Side-chain swaps in a nanobody against a Chloroflexota DUF4325 domain-containing protein

The target was a DUF4325 domain-containing protein from Chloroflexota, possibly a single domain of it: MNRIQLAEQIGKYCVTVQDGQRVYAQIYPLLKAAQPVQLDFAGVQVVASPFLNVAVGRLLRDFDSETLNKLLKFENLAVGFKPILRRVIENAKRYYADPKYREAVEAVITKREEDFDAD

The starting nanobody, numbered sequentially along its chain, was: QVQLQESGGGLVQPGGSLRLSCAASGSISSFEDIGWYRQDPGKGRELVALITSDGSIDYAGSVKGRFTISRDNAKNTVYLEMSSLKPEDTAVYYCNANRLRTGVFDSDFWGQGTQVTVSS

Predicted starting complex, target first:
């Protein structure tokens, strides 16, 4: 069982895209290999949608809900954070259900990365 | 198929009261979390009140002491009693539910929404 202790790895505040990417990069290969993962929120004081969109929502690009429900578990998630997580998941499902919309957003992201690197 | 239908919205003066109802087509005892959300124009939906299957309740700070969520399992209905209403409470109010044994990544059920307008 692969336990990710968010407060130890990220700290009290799970709020940024950068921290979301770090968690995503850790758990994506494990999930791809069908290994169970636990995200442990003990000690986390704030959770925000930029973090969850990247760490969790983005997983719905490559994994269906059934697979994620089986492999990815949420531990010690405070009741007040549940609505934020459910909104992130709802938005991600809507985003990835429309391939045309997803392709357009991905093209914009690629253009931003090219512009940034040209700097 | 689960269907949720809200009622009880309307126009009310500041300081007034309204009772919202969310009727479910199935047994509400089969739901893990049932709640009320509201949405201002141009904004996302925000939690107003949540009641879990074990009876835990959570309120948004802006409504604590003014709103009360409750459930009546015999009528398959969840209520939001709203008192001391303020213009800031003006929004479309939505009922939301997710089933027991539903995984975190399964979709929730949403009602159609009912408009609450607080204006003099």
């Amino acid at each position: 069982m692969n336990r990710i202790q968010l407060a130890e790895q990220i700290g009290k505040y799970c709020v940024t895209v950068q921290d979301g990417q770090r968690v995503y990069a850790q758990i994506y290969p494990l999930l791809k290999a069908a290994q169970p993962v636990q995200l442990d929120f003990a000690g986390v004081q704030v959770v925000a949608s930029p973090f969850l969109n990247v760490a969790v929502g983005r997983l719905l690009r490559d994994f269906d809900s059934e697979t994620l429900n089986k492999l990815l578990k949420f531990e010690n998630l405070a009741v007040g954070f549940k609505p934020i997580l459910r909104r992130v998941i709802e938005n991600a499902k809507r985003y990835y259900a429309d391939p045309k919309y997803r392709e357009a957003v991905e093209a914009v992201i690629t253009k931003r990365e090219e512009d940034f690197d040209a700097d | 198929q689960v269907q949720l239908q809200e009622s009880g919205g309307g126009l009310v003066q500041p300081g007034g009261s309204l009772r919202l109802s969310c009727a479910a087509s199935g047994s509400i005892s089969s739901f893990e979390d049932i709640g009320w959300y509201r949405q201002d124009p141009g904004k996302g939906r925000e939690l107003v009140a949540l009641i879990t299957s074990d009876g835990s309740i959570d309120y948004a700070g802006s409504v604590k002491g003014r709103f009360t969520i409750s459930r009546d399992n015999a009528k398959n209905t969840v209520y939001l009693e709203m008192s001391s209403l303020k213009p800031e409470d003006t929004a479309v109010y939505y009922c939301n539910a997710n089933r027991l044994r539903t995984g975190v990544f399964d979709s929730d059920f949403w009602g159609q929404g009912t408009q609450v307008t607080v204006s003099s």

All structures and binding effects described here were computed, and none was measured.

The first trial, S107D in the nanobody's CDR3, was expected to help binding greatly. Ser107 had made a hydrogen bond to Lys93 on a target helix, and aspartate turned this into a salt bridge, a natural match for a positively charged partner. The backbones of the binder's Val104 and Asp106 also gained hydrogen bonds to target Arg86, and its Asp58 met target Val79, so the benefit may have spread beyond the new charge pair. This design became the template, the running best on which further swaps were made.

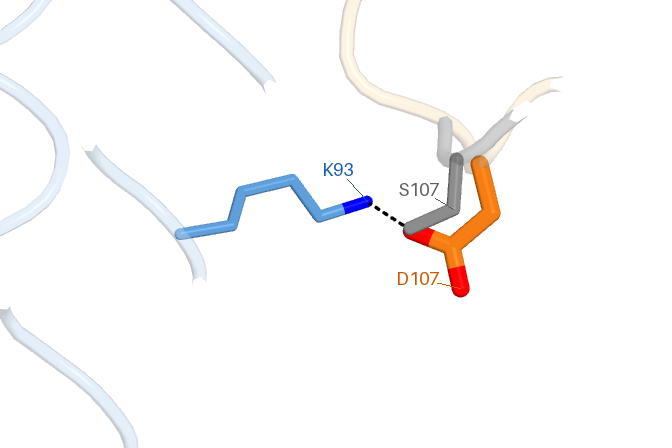
S107D is shown beside target Lys93, with the old side chain gray, the new one orange and target residues blue, as in all the close-ups. In every panel, a dashed line is a polar contact in that particular model; the discussion ignores those that don't recur across predictions.

D108N, at the next CDR3 position, was expected to hurt badly. Asp108 had formed a salt bridge with target Arg86, and with asparagine there the nanobody had no reliable predicted placement. The two side chains are nearly the same size, so the missing negative charge was the likely cause.

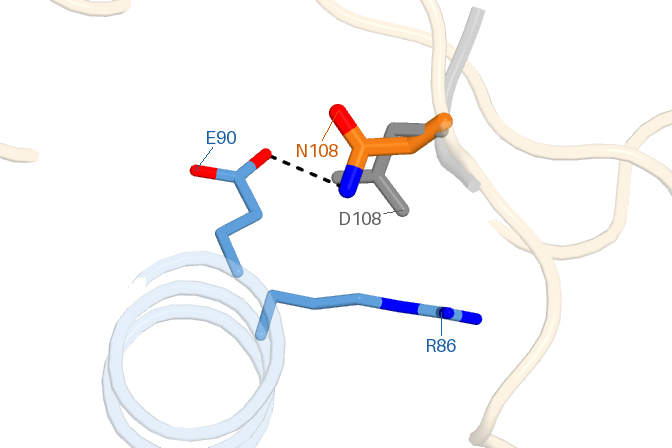
D108N is shown with target Arg86 and Glu90.

The pair D33L/D108E was also expected to hurt severely. The binder's Asp33, in CDR1, had been paired with target Lys82, and its Asp108 with target Arg86. Leucine removed one charge while glutamate moved the other farther from the backbone. No dependable model of the complex emerged, and the trial could not divide the blame between the swaps.

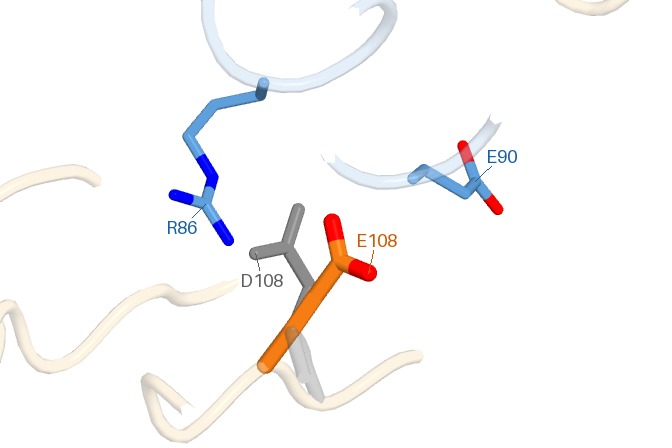
D108E is shown with target Arg86 and Glu90, with the variant laid onto the earlier design's pose.

Together, T52S/G103R were expected to help. In CDR2, Thr52 had rested against target Val79 and Lys82, whereas the smaller serine made a hydrogen bond to Lys82. In CDR3, Gly103 had only grazed target Asn69; arginine lay against that residue and reached target Glu66 to form a salt bridge. The binder's Glu32 gained a salt bridge to Lys82 as well. Either swap could have supplied the benefit, and both were carried into the template.

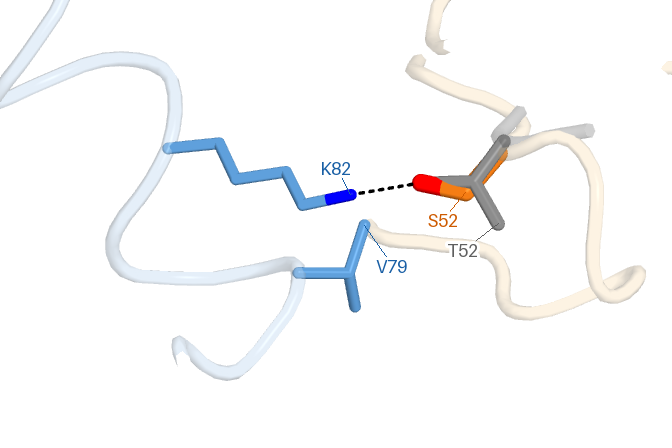
T52S is shown with target Val79 and Lys82.

With D107Q, the change was expected to hurt. The salt bridge from the binder's Asp107 to target Lys93 disappeared, and glutamine made only glancing contact with that lysine and target Arg86. A neutral amide apparently offered too little in return for the charge pair, so Asp107 stayed.

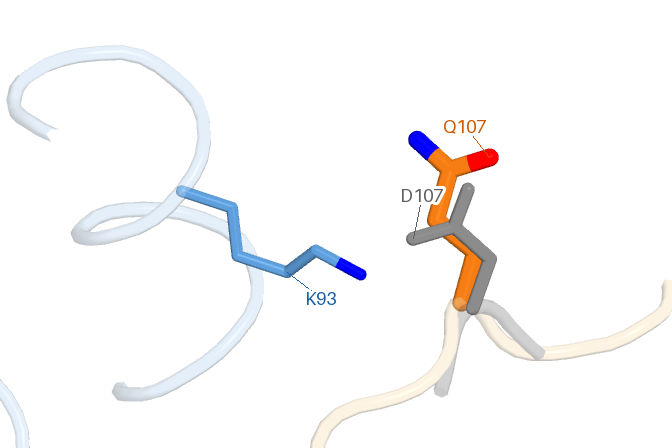
D107Q is shown with target Lys93.

Trimming a CDR3 side chain with V104A was expected to help. Like valine, alanine sat against Phe74 on a target strand and made backbone hydrogen bonds to target Asn69 and Arg86. The one addition was nearby, a backbone hydrogen bond from the binder's Thr102 to target Lys73. A smaller, unbranched residue may have let the loop settle more comfortably, although the nearly unchanged contacts did not establish a reason. Ala104 joined the template.

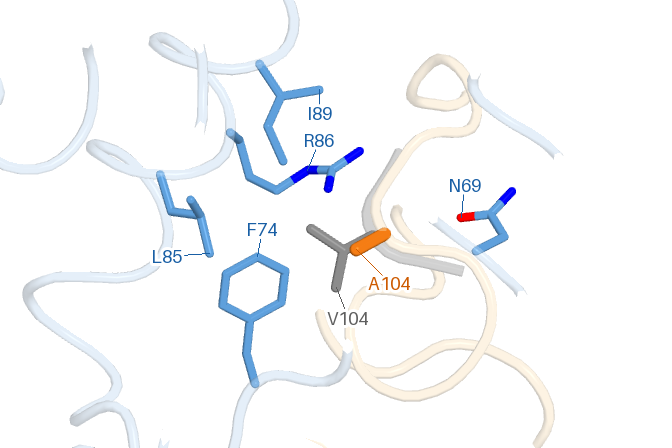
V104A is shown with target Asn69, Phe74, Leu85, Arg86 and Ile89.

D106T, in CDR3, was expected to hurt. The binder's Asp106 had hydrogen-bonded to target Asn69 and, through its backbone, to target Arg86, while sitting close to the like charge of target Glu66. Threonine removed that apparent repulsion and kept the Asn69 bond, but lost the backbone bond to Arg86. The binder's Leu100 gained contact with Arg86 without making up the difference. Aspartate's contribution to this part of the loop seemed to outweigh its awkward neighbor.

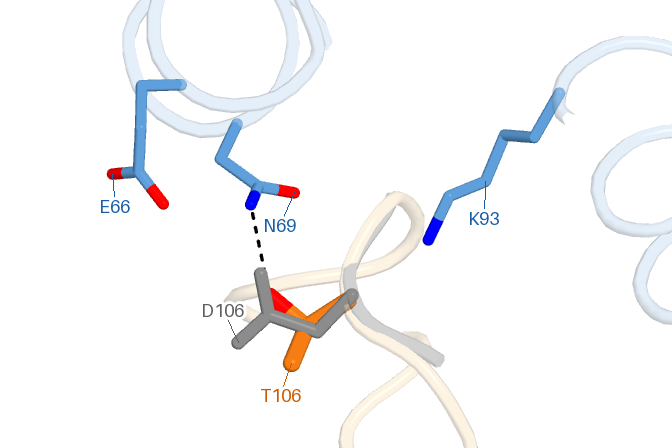
D106T is shown with target Glu66, Asn69 and Lys93.

Little difference was expected from R103K. Lysine still lay against target Asn69, but it lacked arginine's salt bridge to target Glu66, and the backbone bond from the binder's Thr102 to target Lys73 also vanished. Neither interaction therefore appeared essential, a reason for caution in using them to explain the earlier gains. The template kept Arg103.

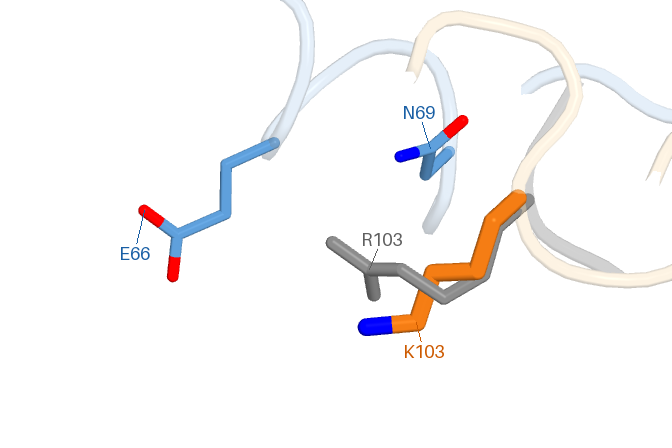
R103K is shown with target Glu66 and Asn69.

The CDR3 swap F105N was expected to hurt greatly. The binder's Phe105 had nestled among target Val56, Leu60, Ser65, Leu68, Asn69, Leu72, Phe74 and Ile89, a largely hydrophobic pocket formed by helices and strands. Its backbone had also hydrogen-bonded to target Ser65, Asn69 and Lys93. With asparagine, the nanobody could not be placed with any certainty. A small polar side chain would fill such a pocket poorly, which suggested that the aromatic ring anchored the loop.

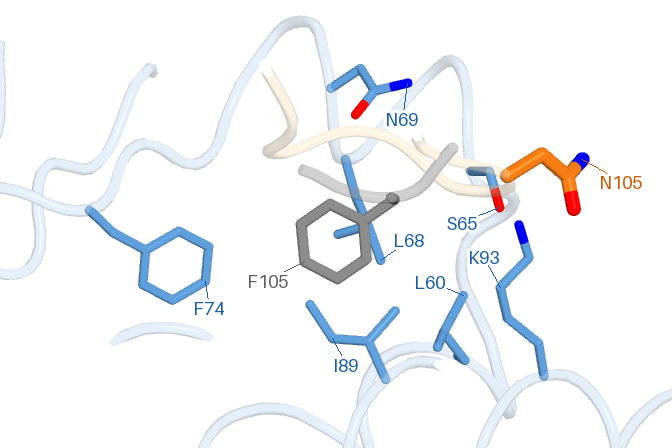
F105N is shown with target Leu60, Ser65, Leu68, Asn69, Phe74, Ile89 and Lys93, with the variant laid onto the earlier design's pose.

D106S/D107L replaced neighboring CDR3 aspartates and was expected to hurt heavily. Ser106 kept the hydrogen bond to target Asn69, but the backbone bonds from binder positions 104 and 106 to target Arg86 were both lost. Leu107 scarcely reached target Lys93, where aspartate had made a salt bridge. New contacts appeared, including a hydrogen bond from the binder's Tyr37 to Arg86 and contact between its Arg101 and target Glu75, yet they apparently could not replace what the loop had given up.

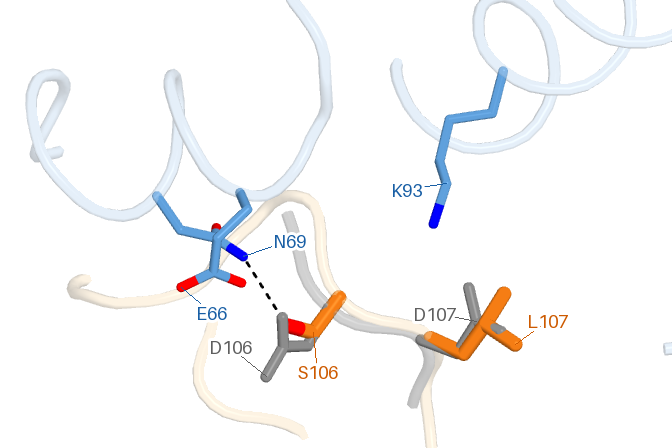
D106S and D107L are shown with target Glu66, Asn69 and Lys93.

D58N/D107I was likewise expected to hurt a great deal. In CDR2, Asp58 had lain against target Val79 and Gly80, and asparagine retained only the Val79 contact. In CDR3, isoleucine gave up the salt bridge to target Lys93 and hardly met that residue at all. The lost charge pair was a plausible contributor, but neither swap was tested alone.

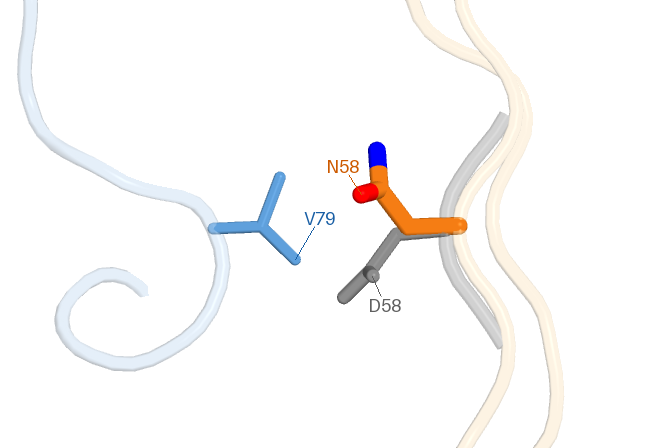
D58N is shown with target Val79, with the old binder laid onto the new pose.

On its own, D107L was expected to hurt, though less than D106S/D107L had. Leucine leaned against target Lys93, whose long side chain offers some nonpolar surface, but this seemed a poor substitute for the salt bridge. The comparison with the double swap also suggested that losing the binder's Asp106 had added a cost of its own.

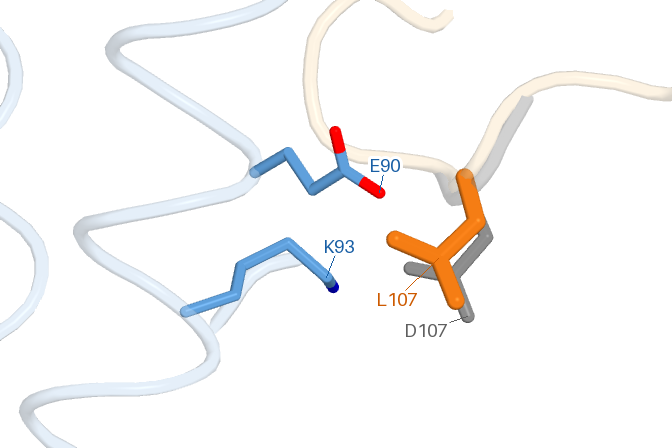
D107L is shown with target Glu90 and Lys93.

Lengthening an acid with D108E alone was expected to hurt. Glutamate preserved the salt bridge to target Arg86 and added one to target Arg87, but it also came close to the negative charge of target Glu90. Meanwhile, the binder's Ala104 and Asp106 lost their backbone bonds to Arg86. Read alongside D108N, this suggested that the position needed both a negative charge and aspartate's short reach. An extra salt bridge did not by itself make a better design.

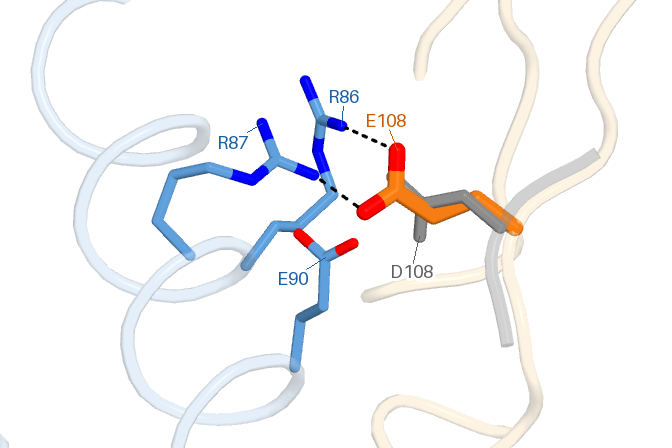
D108E is shown with target Arg86, Arg87 and Glu90.

In CDR2, S52D/D58Q was expected to hurt. Asp52 replaced serine's hydrogen bond to target Lys82 with a salt bridge and also touched target Val79, while Gln58 kept aspartate's contacts with target Val79 and Gly80. These contacts looked no poorer and did not explain the result. One possibility was that Lys82, already paired with the binder's Glu32 and Asp33, had little use for another acid, but the swaps were not separated.

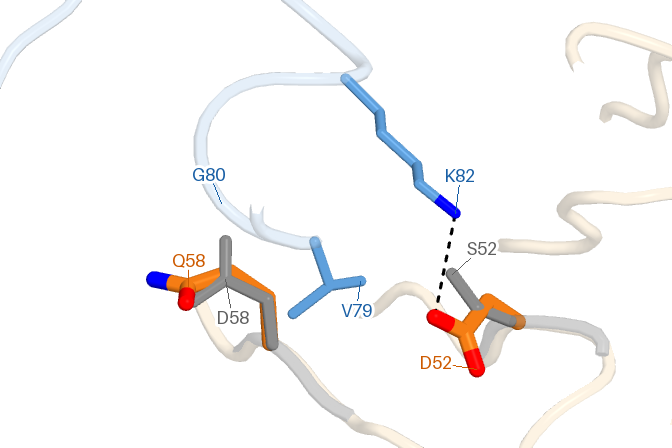
D58Q and S52D are shown with target Val79, Gly80 and Lys82.

The combination D58Q/D106N was expected to hurt markedly. This time the binder's Gln58 touched target Val79 but not Gly80. Asn106 kept aspartate's hydrogen bonds to target Asn69 and Arg86 and removed the like charge near target Glu66, while the binder's Arg103 lost its salt bridge to Glu66. Since Lys103 had managed without that bridge, the contacts gave no full account of so large a loss. The charge on Asp106 may have mattered, although the swap at 58 could also have been responsible.

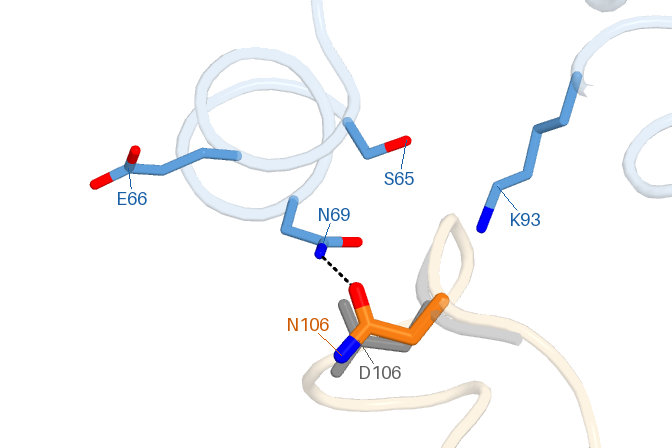
D106N is shown with target Ser65, Glu66, Asn69 and Lys93.

For R103Y/D108E, the change was expected to hurt severely. The binder's Arg103 had contacted target Glu66 and Asn69, and its Asp108 had paired with target Arg86; after the swaps, no trustworthy arrangement of the complex was found. D108E alone had done less damage on the same template, so tyrosine probably added to the problem. Its rigid, uncharged ring may have fitted poorly where flexible arginine and lysine had both been tolerated.

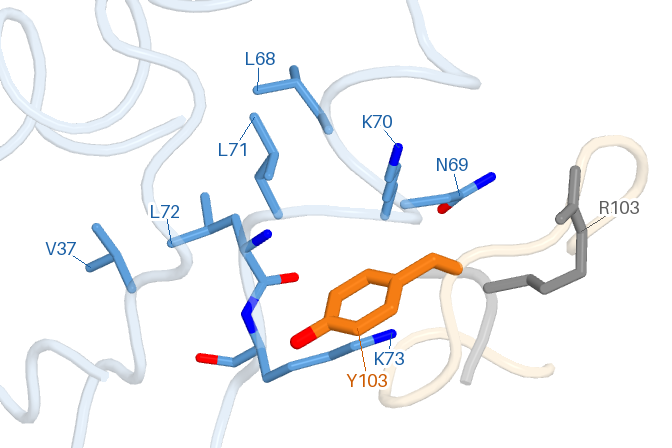
R103Y is shown with target Val37, Leu68, Asn69, Lys70, Leu71, Leu72 and Lys73, with the variant laid onto the earlier design's pose.

Reversing a charge with D106R was expected to hurt greatly. Arginine might have seemed a better neighbor for target Glu66, but it merely brushed target Asn69 and Lys93 and made neither of aspartate's hydrogen bonds. The nanobody shifted on the target, and its Arg103 lost the bridge to Glu66 while its Ala104 lost the backbone bond to target Arg86. A long positive side chain seemed ill suited to a spot so near Lys93 and Arg86.

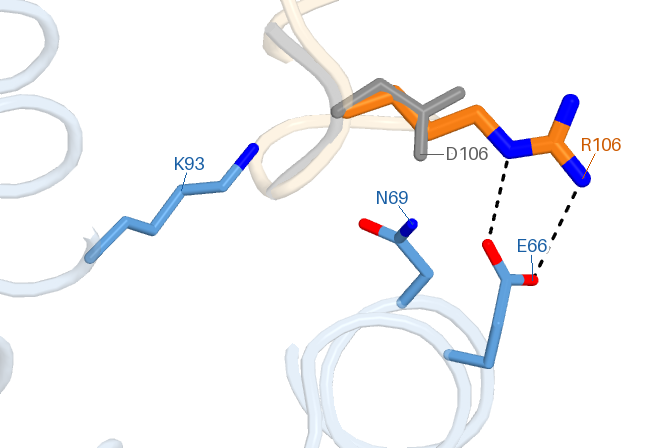
D106R is shown with target Glu66, Asn69 and Lys93.

D107W was expected neither to help nor to hurt appreciably. Tryptophan gave up the salt bridge to target Lys93 but spread across target Glu90, Lys93 and Arg94. A broad aromatic face can lie well against long charged side chains, and that wider contact probably compensated where glutamine and leucine had not. With no clear gain, the template retained Asp107.

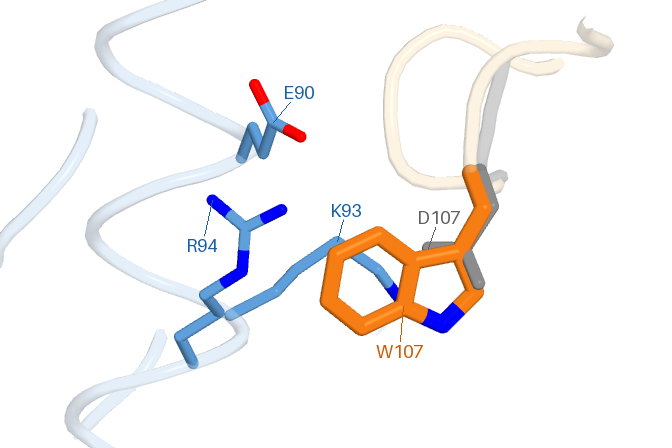
D107W is shown with target Glu90, Lys93 and Arg94.

The CDR3 swap L100N was expected to leave binding about the same. Leucine had rested against target Lys82 and Leu85, whereas asparagine made a hydrogen bond to target Arg86. The binder's Asp33 also drew into closer contact with Lys82. The exchange of nonpolar contact for a polar bond seemed roughly even, and Leu100 remained.

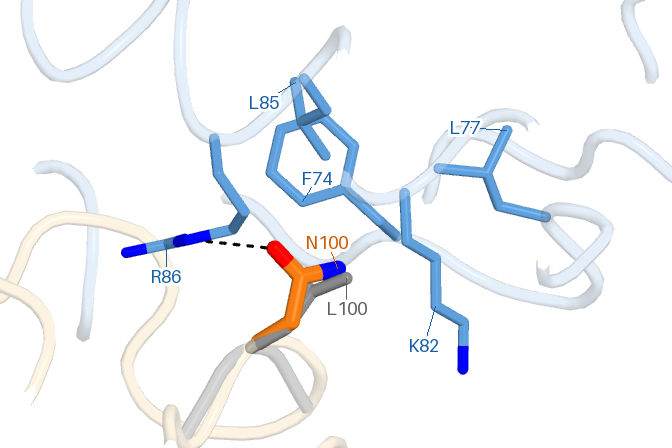
L100N is shown with target Phe74, Leu77, Lys82, Leu85 and Arg86.

The best design overall carried T52S/G103R/V104A/S107D. It was predicted to bind far better than the starting nanobody, and its interface was modelled with confidence. Its sequence was: QVQLQESGGGLVQPGGSLRLSCAASGSISSFEDIGWYRQDPGKGRELVALISSDGSIDYAGSVKGRFTISRDNAKNTVYLEMSSLKPEDTAVYYCNANRLRTRAFDDDFWGQGTQVTVSS

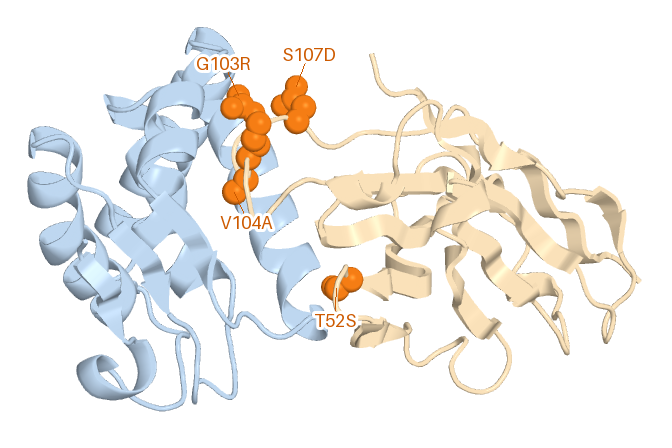
The whole final complex is shown with the target pale blue, the binder pale orange and the side chains that differ from the start as orange spheres.

Taken together, the predictions favored a CDR3 that combined a hydrophobic anchor with short acidic side chains. The binder's Phe105 filled the pocket lined by target Val56, Leu60, Leu68, Leu72, Phe74 and Ile89, and alanine was preferred to valine beside it at 104. Aspartate was favored at binder position 106, bonded to target Asn69 and Arg86, and at 108, paired with Arg86. Position 107 did best with either aspartate to pair with target Lys93 or tryptophan to cover the surface around it. Position 103 accepted arginine or lysine, and 100 accepted leucine or asparagine. Outside CDR3, the binder's Glu32, Asp33 and Ser52 met target Lys82, and its Leu47, Leu50, Ser56 and Asp58 covered the stretch around target Val79 and Pro83, though none of these was tested singly.

The predictions argued against a small polar residue at binder position 105, against neutralizing or lengthening Asp108, and against glutamine or leucine at 107. They also disfavored every design that replaced Asp106, despite its nearness to target Glu66. Above all, they favored keeping the phenylalanine anchor and the aspartates that followed it in place, along with the loop's backbone bonds to target Arg86, over adding new contacts at their expense.